Substitutions in a minibinder against a Pedobacter DUF1292 protein

The target is a DUF1292 domain-containing protein from Pedobacter.

Target sequence: MFLYFLNSRPLPNKKADWMLSIKNRPMESFEIQLLEDHFKIEPLENGLYRILEGENKLGVIYAEADGDQVVWETQDELDYDFVQQIGELITEHNM

Starting minibinder sequence: NPITLDEFLDLLETAFDSAVEELKEMAEEGKSATDAFKLKDEYMSKVYSKANSEEMEEFANLLYNLLQQQVVPIIFKAKKKQ

Modelled complex:
Amino acid sequence: MFLYFLNSRPLPNKKADWMLSIKNRPMESFEIQLLEDHFKIEPLENGLYRILEGENKLGVIYAEADGDQVVWETQDELDYDFVQQIGELITEHNM
Amino acid sequence: NPITLDEFLDLLETAFDSAVEELKEMAEEGKSATDAFKLKDEYMSKVYSKANSEEMEEFANLLYNLLQQQVVPIIFKAKKKQ
């Protein structure tokens, strides 16, 4: 999507378009739903994501490679299965 | 002459496109998640080595976040085809 549009329309300000695309897309917060619960996801630097429930900061998670698979990890005290489930929803959002 | 910001932003766009294409090829070939994350890091290492200002480093950080967001879905899509 990002580059497909470079050839199909004039770009009146290439630098401005780049800055908006890079700044807005990867750092925008978004909502996810796990069963009946709603969470806000705040992308941070270095591939980290903060999980919020309302105003409550639950913790920070990130993806890592473990051989042939991707695992989601945290340095916070969060349930392992919960972290994997949120990570899966983040992955679906980034598709 | 030092790289200009406009030249650096062009480099970022090229690096993004190249990294995504190689990640898709790796995933389709069945390469490991470790290899895919390593490739992402190799592209970012080259990008950071050319940044010569705080502004360039801030843009490199945004590219890093974008690539980090893309590596996992690319791996998942390739595995779902099997």
């Amino acid at each position: 999507m990002f580059l497909y549009f470079l050839n199909s329309r004039p770009l009146p300000n290439k630098k401005a378009d780049w800055m908006l695309s890079i700044k807005n897309r990867p750092m925008e917060s978004f909502e996810i739903q796990l069963l009946e619960d709603h969470f806000k996801i705040e992308p941070l630097e270095n591939g980290l994501y903060r999980i919020l429930e309302g105003e409550n900061k639950l913790g920070v998670i990130y993806a890592e490679a473990d051989g042939d698979q991707v695992v989601w990890e945290t340095q916070d005290e969060l349930d392992y299965d919960f972290v994997q489930q949120i990570g899966e929803l983040i992955t679906e959002h980034n598709m | 002459n030092p790289i200009t910001l406009d030249e650096f932003l062009d480099l970022l766009e090229t690096a993004f496109d190249s990294a995504v294409e190689e990640l898709k090829e790796m995933a389709e070939e069945g390469k490991s998640a470790t290899d895919a994350f390593k490739l992402k890091d190799e592209y970012m290492s080259k990008v950071y080595s050319k940044a010569n200002s705080e502004e360039m480093e801030e843009f490199a950080n945004l590219l890093y976040n974008l690539l980090q967001q893309q590596v996992v879905p690319i791996i998942f899509k390739a595995k779902k085809k099997q």

All structures and binding outcomes described here are computational predictions, and none has been measured.

1. The mutant L62->V + Q69->N is predicted to bind far worse than the starting design, which remains the running best. In the binder's third helix, L62 originally rests against target I22 and K23, while Q69 hydrogen-bonds to the backbone of target P26. The shorter replacements may fail to reach these partners, but the mutant cannot be placed reliably on the target, and neither substitution can be blamed alone.

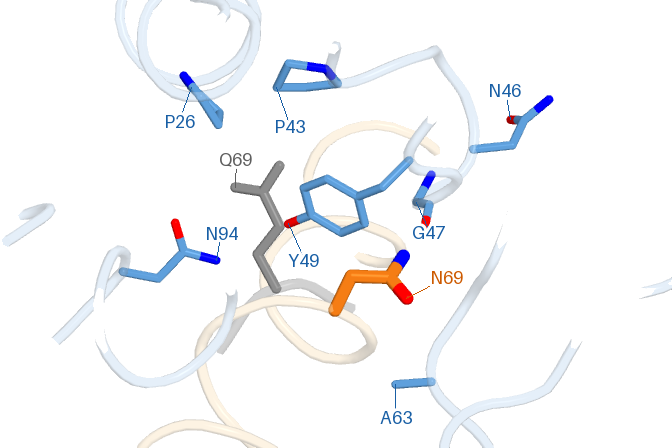
Q69->N near target P26, Y49 and N94, with the old side chain in gray, the new one in orange and target residues in blue. Only one of the repeated predictions is pictured each time, with dashes for its possible hydrogen bonds; the discussion ignores those that don't recur across predictions.

2. Q68->F scores far below the starting design and is dropped. The glutamine, also in the third helix, lies against G47 in a target loop. A rigid aromatic ring may be too bulky so close to the target backbone, although the mutant yields no trustworthy model of the complex in which to check this.

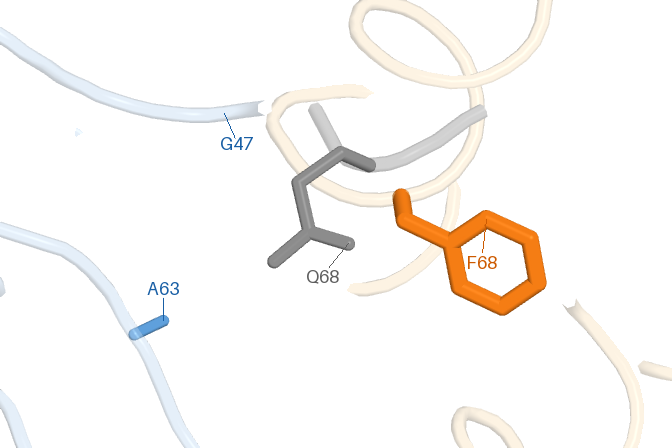
Q68->F, superimposed on the earlier design's pose, beside target G47 and A63.

3. S32->R is predicted to improve binding and becomes part of the running best. In this binder loop, serine touches target D68, whereas arginine reaches both G67 and D68; the adjacent binder A33 loses contact with target A65. A positive side chain plausibly suits the acidic target loop, though no salt bridge is modelled.

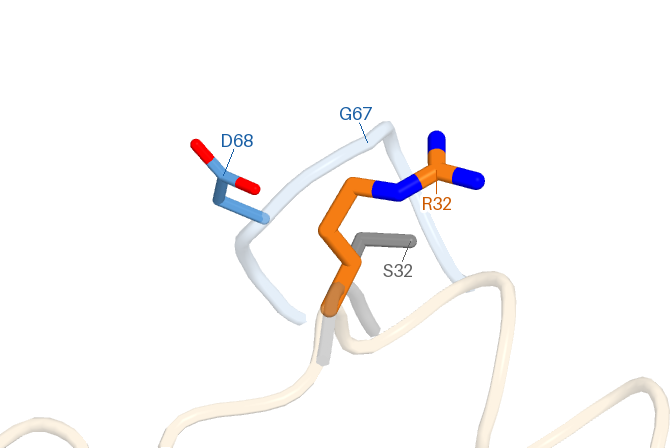
S32->R beside target G67 and D68.

4. With E13->Y, the design is predicted to bind far worse than the running best, so glutamate stays. Either side chain meets target W18 from the first helix. In the mutant, binder F16 also reaches W18, while binder K79 loses its hydrogen bond to the backbone of target D68. The missing charge or added bulk may matter, but the contacts do not explain so large a drop.

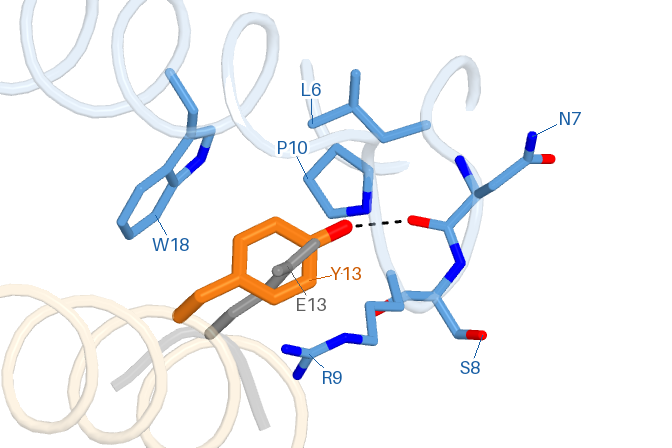
E13->Y with target W18 and the segment from L6 to P10.

5. R32->N scores below the running best, and arginine is retained. Asparagine touches the same target residues, G67 and D68. Elsewhere, binder A33 regains target A65, but binder L63 leaves target I22 and binder N65 loses its hydrogen bond to the backbone of target L44. Since the local partners are unchanged, arginine's advantage may lie in its charge.

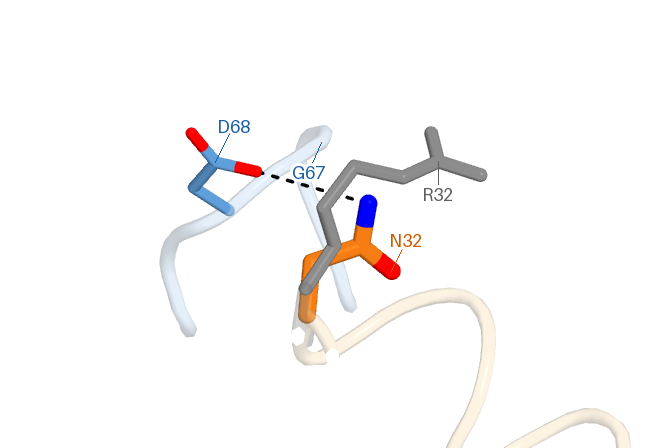
R32->N next to target G67 and D68.

6. L62->T is predicted to impair binding and is not kept. Leucine contacts target K23 and M27, while threonine contacts I22 and K23. Nearby, binder N65 loses hydrogen bonds to the backbone of target L44 and G47. A small, polar residue probably fills this largely nonpolar patch less well, and added contacts from binder F16 and A33 do not appear to compensate.

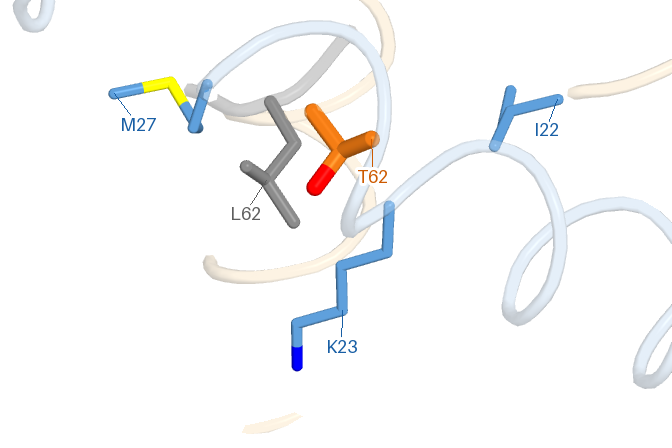
L62->T among target I22, K23 and M27.

7. The pair A33->R + N65->L scores far below the running best and is discarded. Binder A33, in the second helix, shares a backbone hydrogen bond with target G67, and binder N65 bonds to the backbone of target L44, N46 and G47. No dependable arrangement emerges for the mutant. Leucine's side chain cannot form hydrogen bonds, and arginine may crowd the target loop, but their effects cannot be separated.

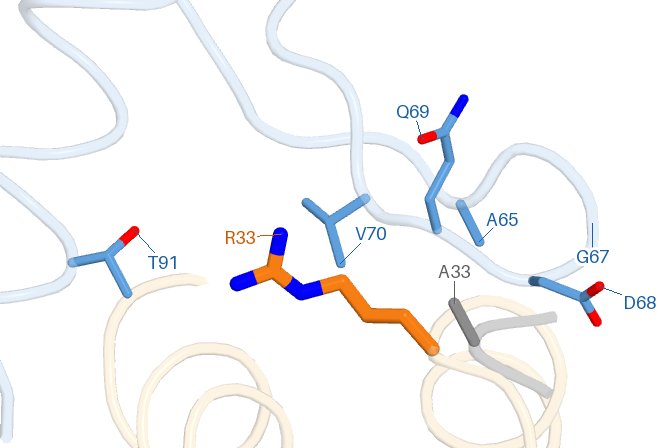
A33->R, overlaid on the earlier design's pose, near target A65, G67, D68 and Q69.

8. P73->I is predicted to bind better and joins R32 in the running best. Proline contacts target T91, N94 and M95, of which isoleucine keeps N94 and M95. Binder F37 gains target V70, while binder Q69 loses its hydrogen bond to the backbone of target P26. The benefit may come from a more regular third helix, since isoleucine supplies the backbone NH that proline lacks while remaining nonpolar.

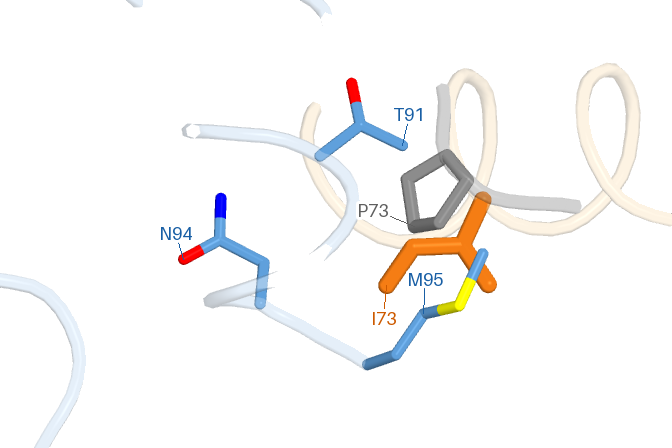
P73->I facing target T91, N94 and M95.

9. Together, R32->Q + N65->S are predicted to impair binding, and neither is carried forward. Binder Q32 keeps contact with target D68 and adds G67, but has no charge. At binder position 65, the hydrogen bonds shift from the backbone of target L44 and G47 to that of N46 and G47. Either the lost charge or the altered bonding could be responsible.

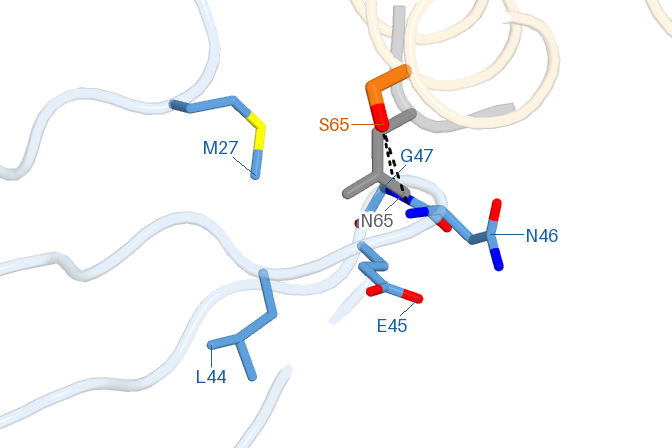
N65->S with target M27 and the stretch from L44 to G47.

10. A33->P scores below the running best, so alanine remains. Proline preserves the contacts with target D68 and Q69, but the backbone hydrogen bonds from binder positions 33 and 34 to target G67 disappear. Proline has no amide hydrogen to donate, which probably disrupts this pairing at a cost greater than the benefit of a restored bond between binder Q69 and target P26.

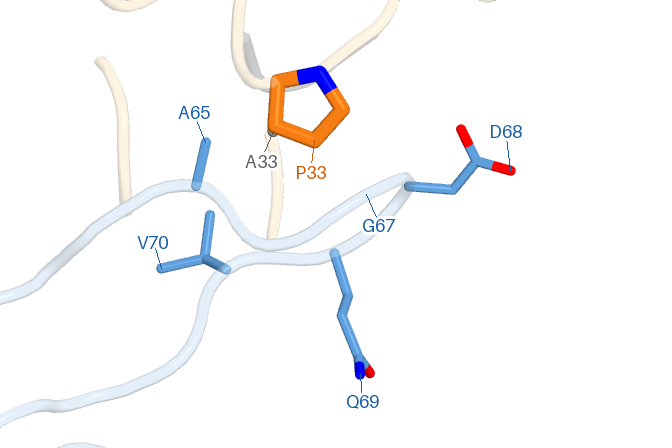
A33->P beside target G67, D68 and Q69.

11. F37->L is predicted to impair binding greatly and is rejected. From the second helix, phenylalanine covers target A63, E64, A65 and V70, whereas leucine reaches only A65. Binder R32 also parts from target D68, and binder T34 and Q68 lose hydrogen bonds to the target backbone. Hydrophobicity alone seems insufficient here: the broad ring spans the strand surface and may steady the surrounding contacts.

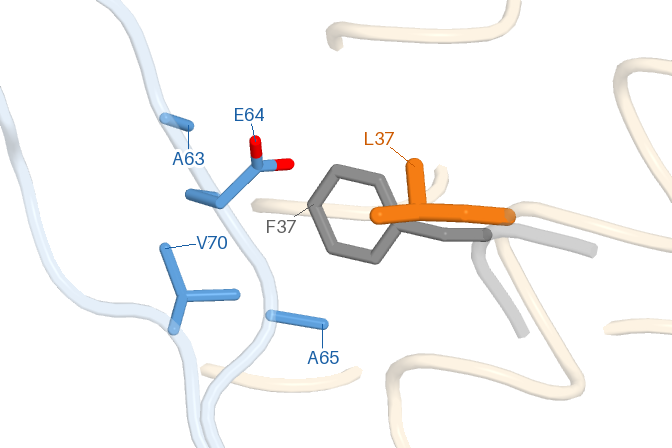
F37->L against target A63, E64, A65 and V70.

12. The mutant R32->S + L62->W scores above the running best and replaces it, with I73 retained. Serine only grazes target G67 and D68. Where leucine met target I22, K23 and M27, tryptophan spreads across W18, M19, I22 and P26. Binder L5, E58 and N61 gain contacts with target P12, F2 and E45, respectively, although binder T34 and Q68 lose hydrogen bonds. Burial of the large indole is a plausible source of the gain, but tryptophan is not tested alone.

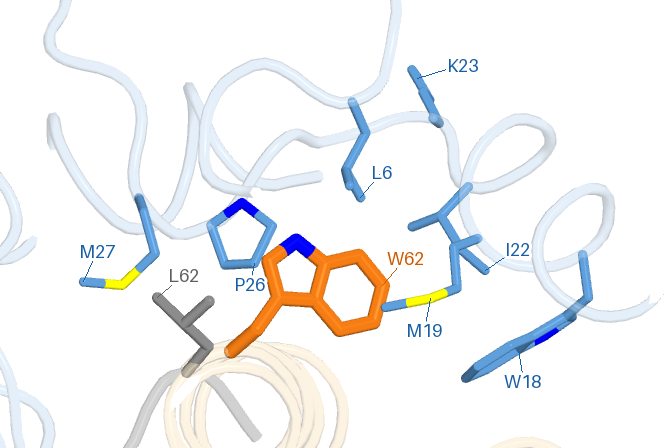
L62->W among target W18, M19, I22, K23, P26 and M27.

13. D6->Y + F16->W, both in the first helix, give a design predicted to bind worse, and the running best stands. Binder D6 hydrogen-bonds to target N13, whereas tyrosine lies against P12 and K15. Binder F16 touches target W18 and I22, whereas tryptophan keeps only W18. Binder Q69 also loses its bond to target Y49. These losses may outweigh gains such as a salt bridge from binder E13 to target K15, though each substitution's share is unknown.

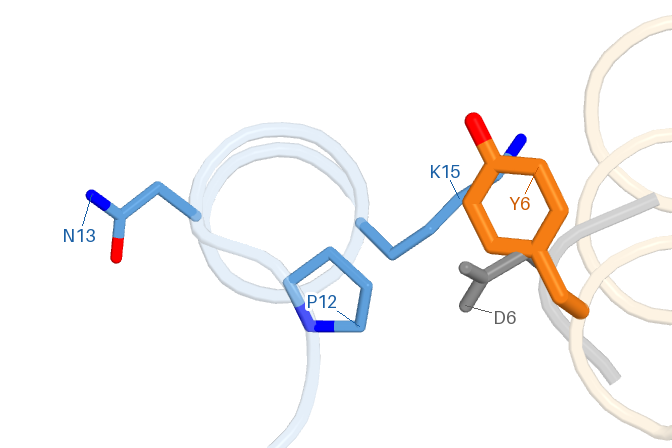
D6->Y near target P12, N13 and K15.

14. F59->D scores below the running best and is set aside. This third-helix position trades nonpolar contact with target M19 for a salt bridge to target K23, while binder L5, D6 and E58 lose interactions with target P12, N13 and F2. Stripping water from a carboxylate is costly, so the ion pair may not repay the loss of aromatic packing against methionine.

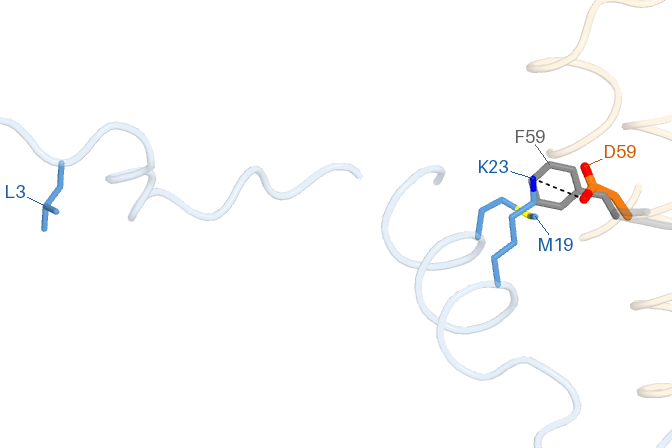
F59->D with target L3, M19 and K23.

15. Q68->G is predicted to bind far worse, leaving the running best unchanged. Glutamine now only brushes target G47 and A63, and glycine has no lasting contact with the target. Binder N61 separates from target E45, as does binder E58 from target F2. Glycine's flexibility may loosen the third helix, which would explain a large penalty at a lightly engaged position.

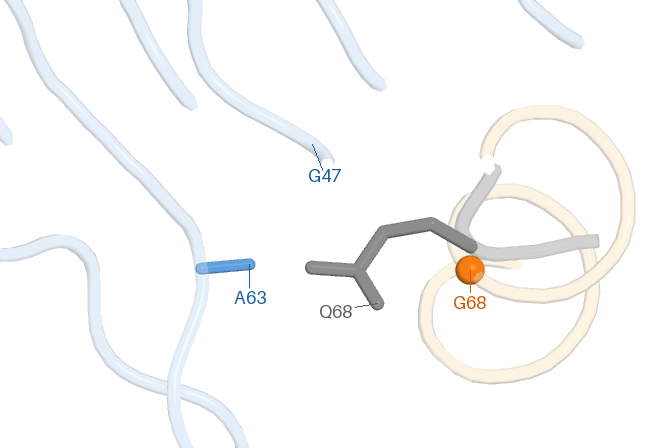
Q68->G near target G47 and A63.

16. N65->Q scores far below the running best, so asparagine is kept. Glutamine still hydrogen-bonds to the backbone of target L44 and G47, but leans on P26 and G47 instead of M27. Binder L9 and T34 gain interactions while L5, D6 and E58 lose them. The extra methylene may shift how the binder sits, suggesting that this site depends on length as well as polarity.

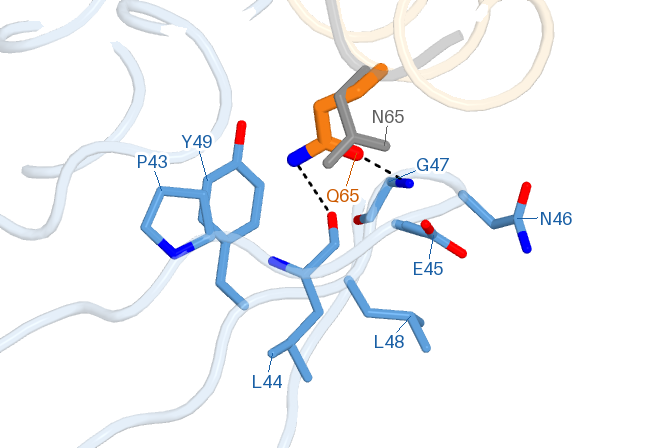
N65->Q alongside the target segment from P43 to Y49.

17. Q68->T is predicted to impair binding and is not adopted. Glutamine's faint contacts with target G47 and A63 vanish, as do hydrogen bonds from binder D6 to target N13 and binder N61 to target E45, although others form. Threonine branches close to the backbone and suits helices less well than glutamine, so the cost may be a milder form of that seen with glycine.

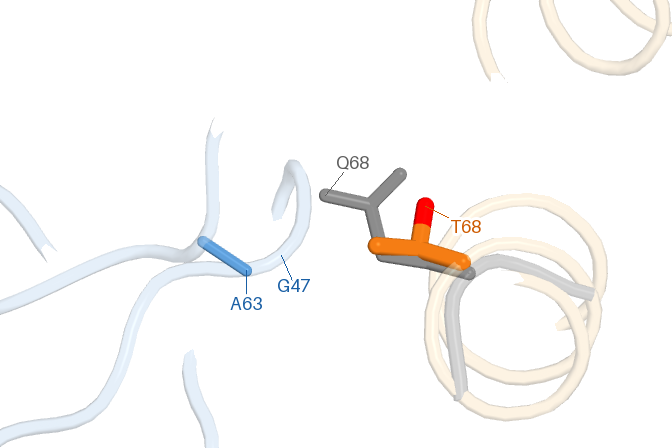
Q68->T next to target G47 and A63.

18. With E54->S, the design scores below the running best, and glutamate stays. Neither residue makes persistent contact with the target from this third-helix position. Binder T34, N65 and Q68 gain hydrogen bonds to the target backbone, while L5, D6 and E58 lose interactions. An indirect effect on charge or helix stability is possible, but the contacts offer no clear explanation.

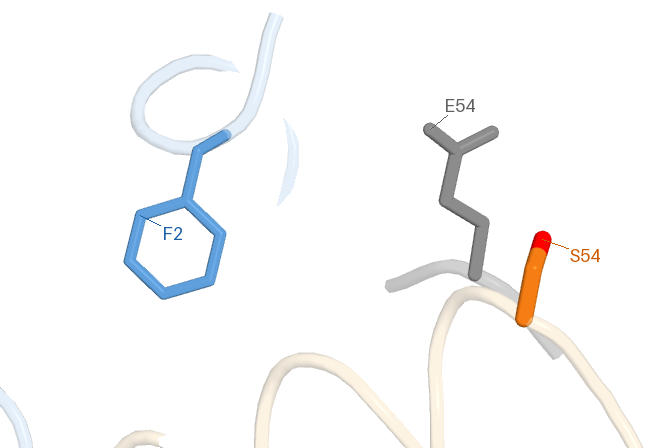
E54->S shown with target F2.

19. Q68->F, now made alongside binder W62 and I73, is again predicted to bind far worse and is dropped. The ring presses against target N46, G47 and A63, where glutamine only skims G47 and A63. However, binder F37 loses target A63, and binder L5 and D6 lose interactions with target P12 and N13. The new ring may compete with F37 for space, adding local contact at the expense of the wider fit.

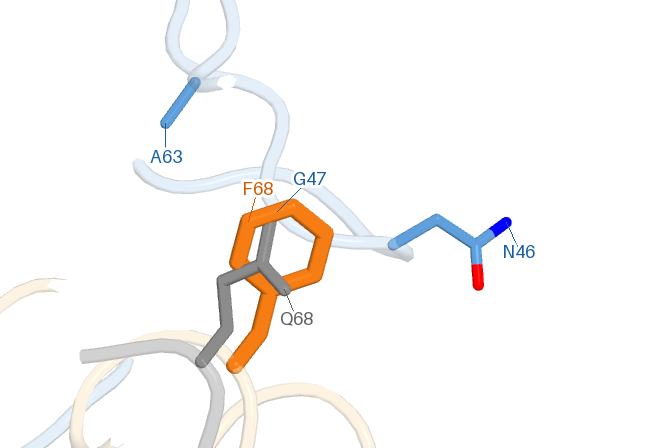
Q68->F among target N46, G47 and A63.

The best design overall is mutant 12, which is predicted to bind far better than the starting design. Because binder position 32 has returned to serine, it differs from the start only by L62->W + P73->I.

Final sequence: NPITLDEFLDLLETAFDSAVEELKEMAEEGKSATDAFKLKDEYMSKVYSKANSEEMEEFANWLYNLLQQQVVIIIFKAKKKQ

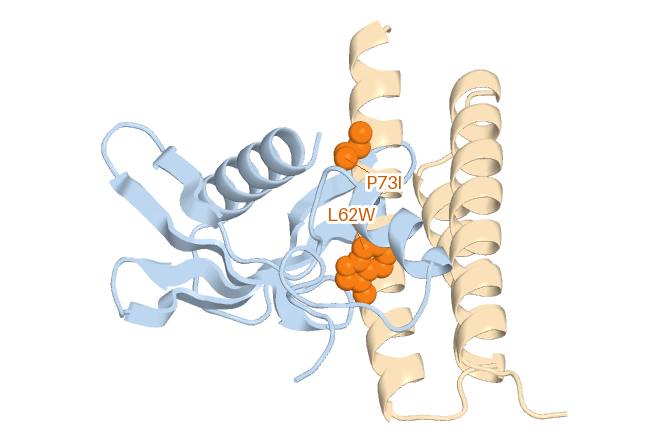
The final complex, with the target in pale blue, the binder in pale orange and the side chains from L62->W + P73->I as orange spheres.

The predictions favor a binder whose third helix supplies a broad nonpolar face. It carries a large aromatic at position 62 for target W18, M19, I22 and P26, phenylalanine at 59 for target M19, and isoleucine rather than proline at 73, which joins binder V72 and F76 against the target helix around T91 to M95. The second helix is best served by phenylalanine at 37, over the target strands, and alanine at 33, with its backbone free to pair with target G67. Among the binder's polar positions, asparagine at 65 appears to have the length suited to the backbone of target L44 and G47, and glutamine at 68 outscores every replacement tried. In the first helix, the predictions support keeping D6 for target N13, and E13 and F16 for target W18. Arginine at binder position 32 helps as a single substitution but is absent from the best design.

The predictions disfavor proline at binder position 33, leucine at 37, tyrosine at 13, serine at 54, small polar or acidic replacements for the nonpolar residues at 62 and 59, a longer amide at 65, and aromatic or helix-weakening residues at 68.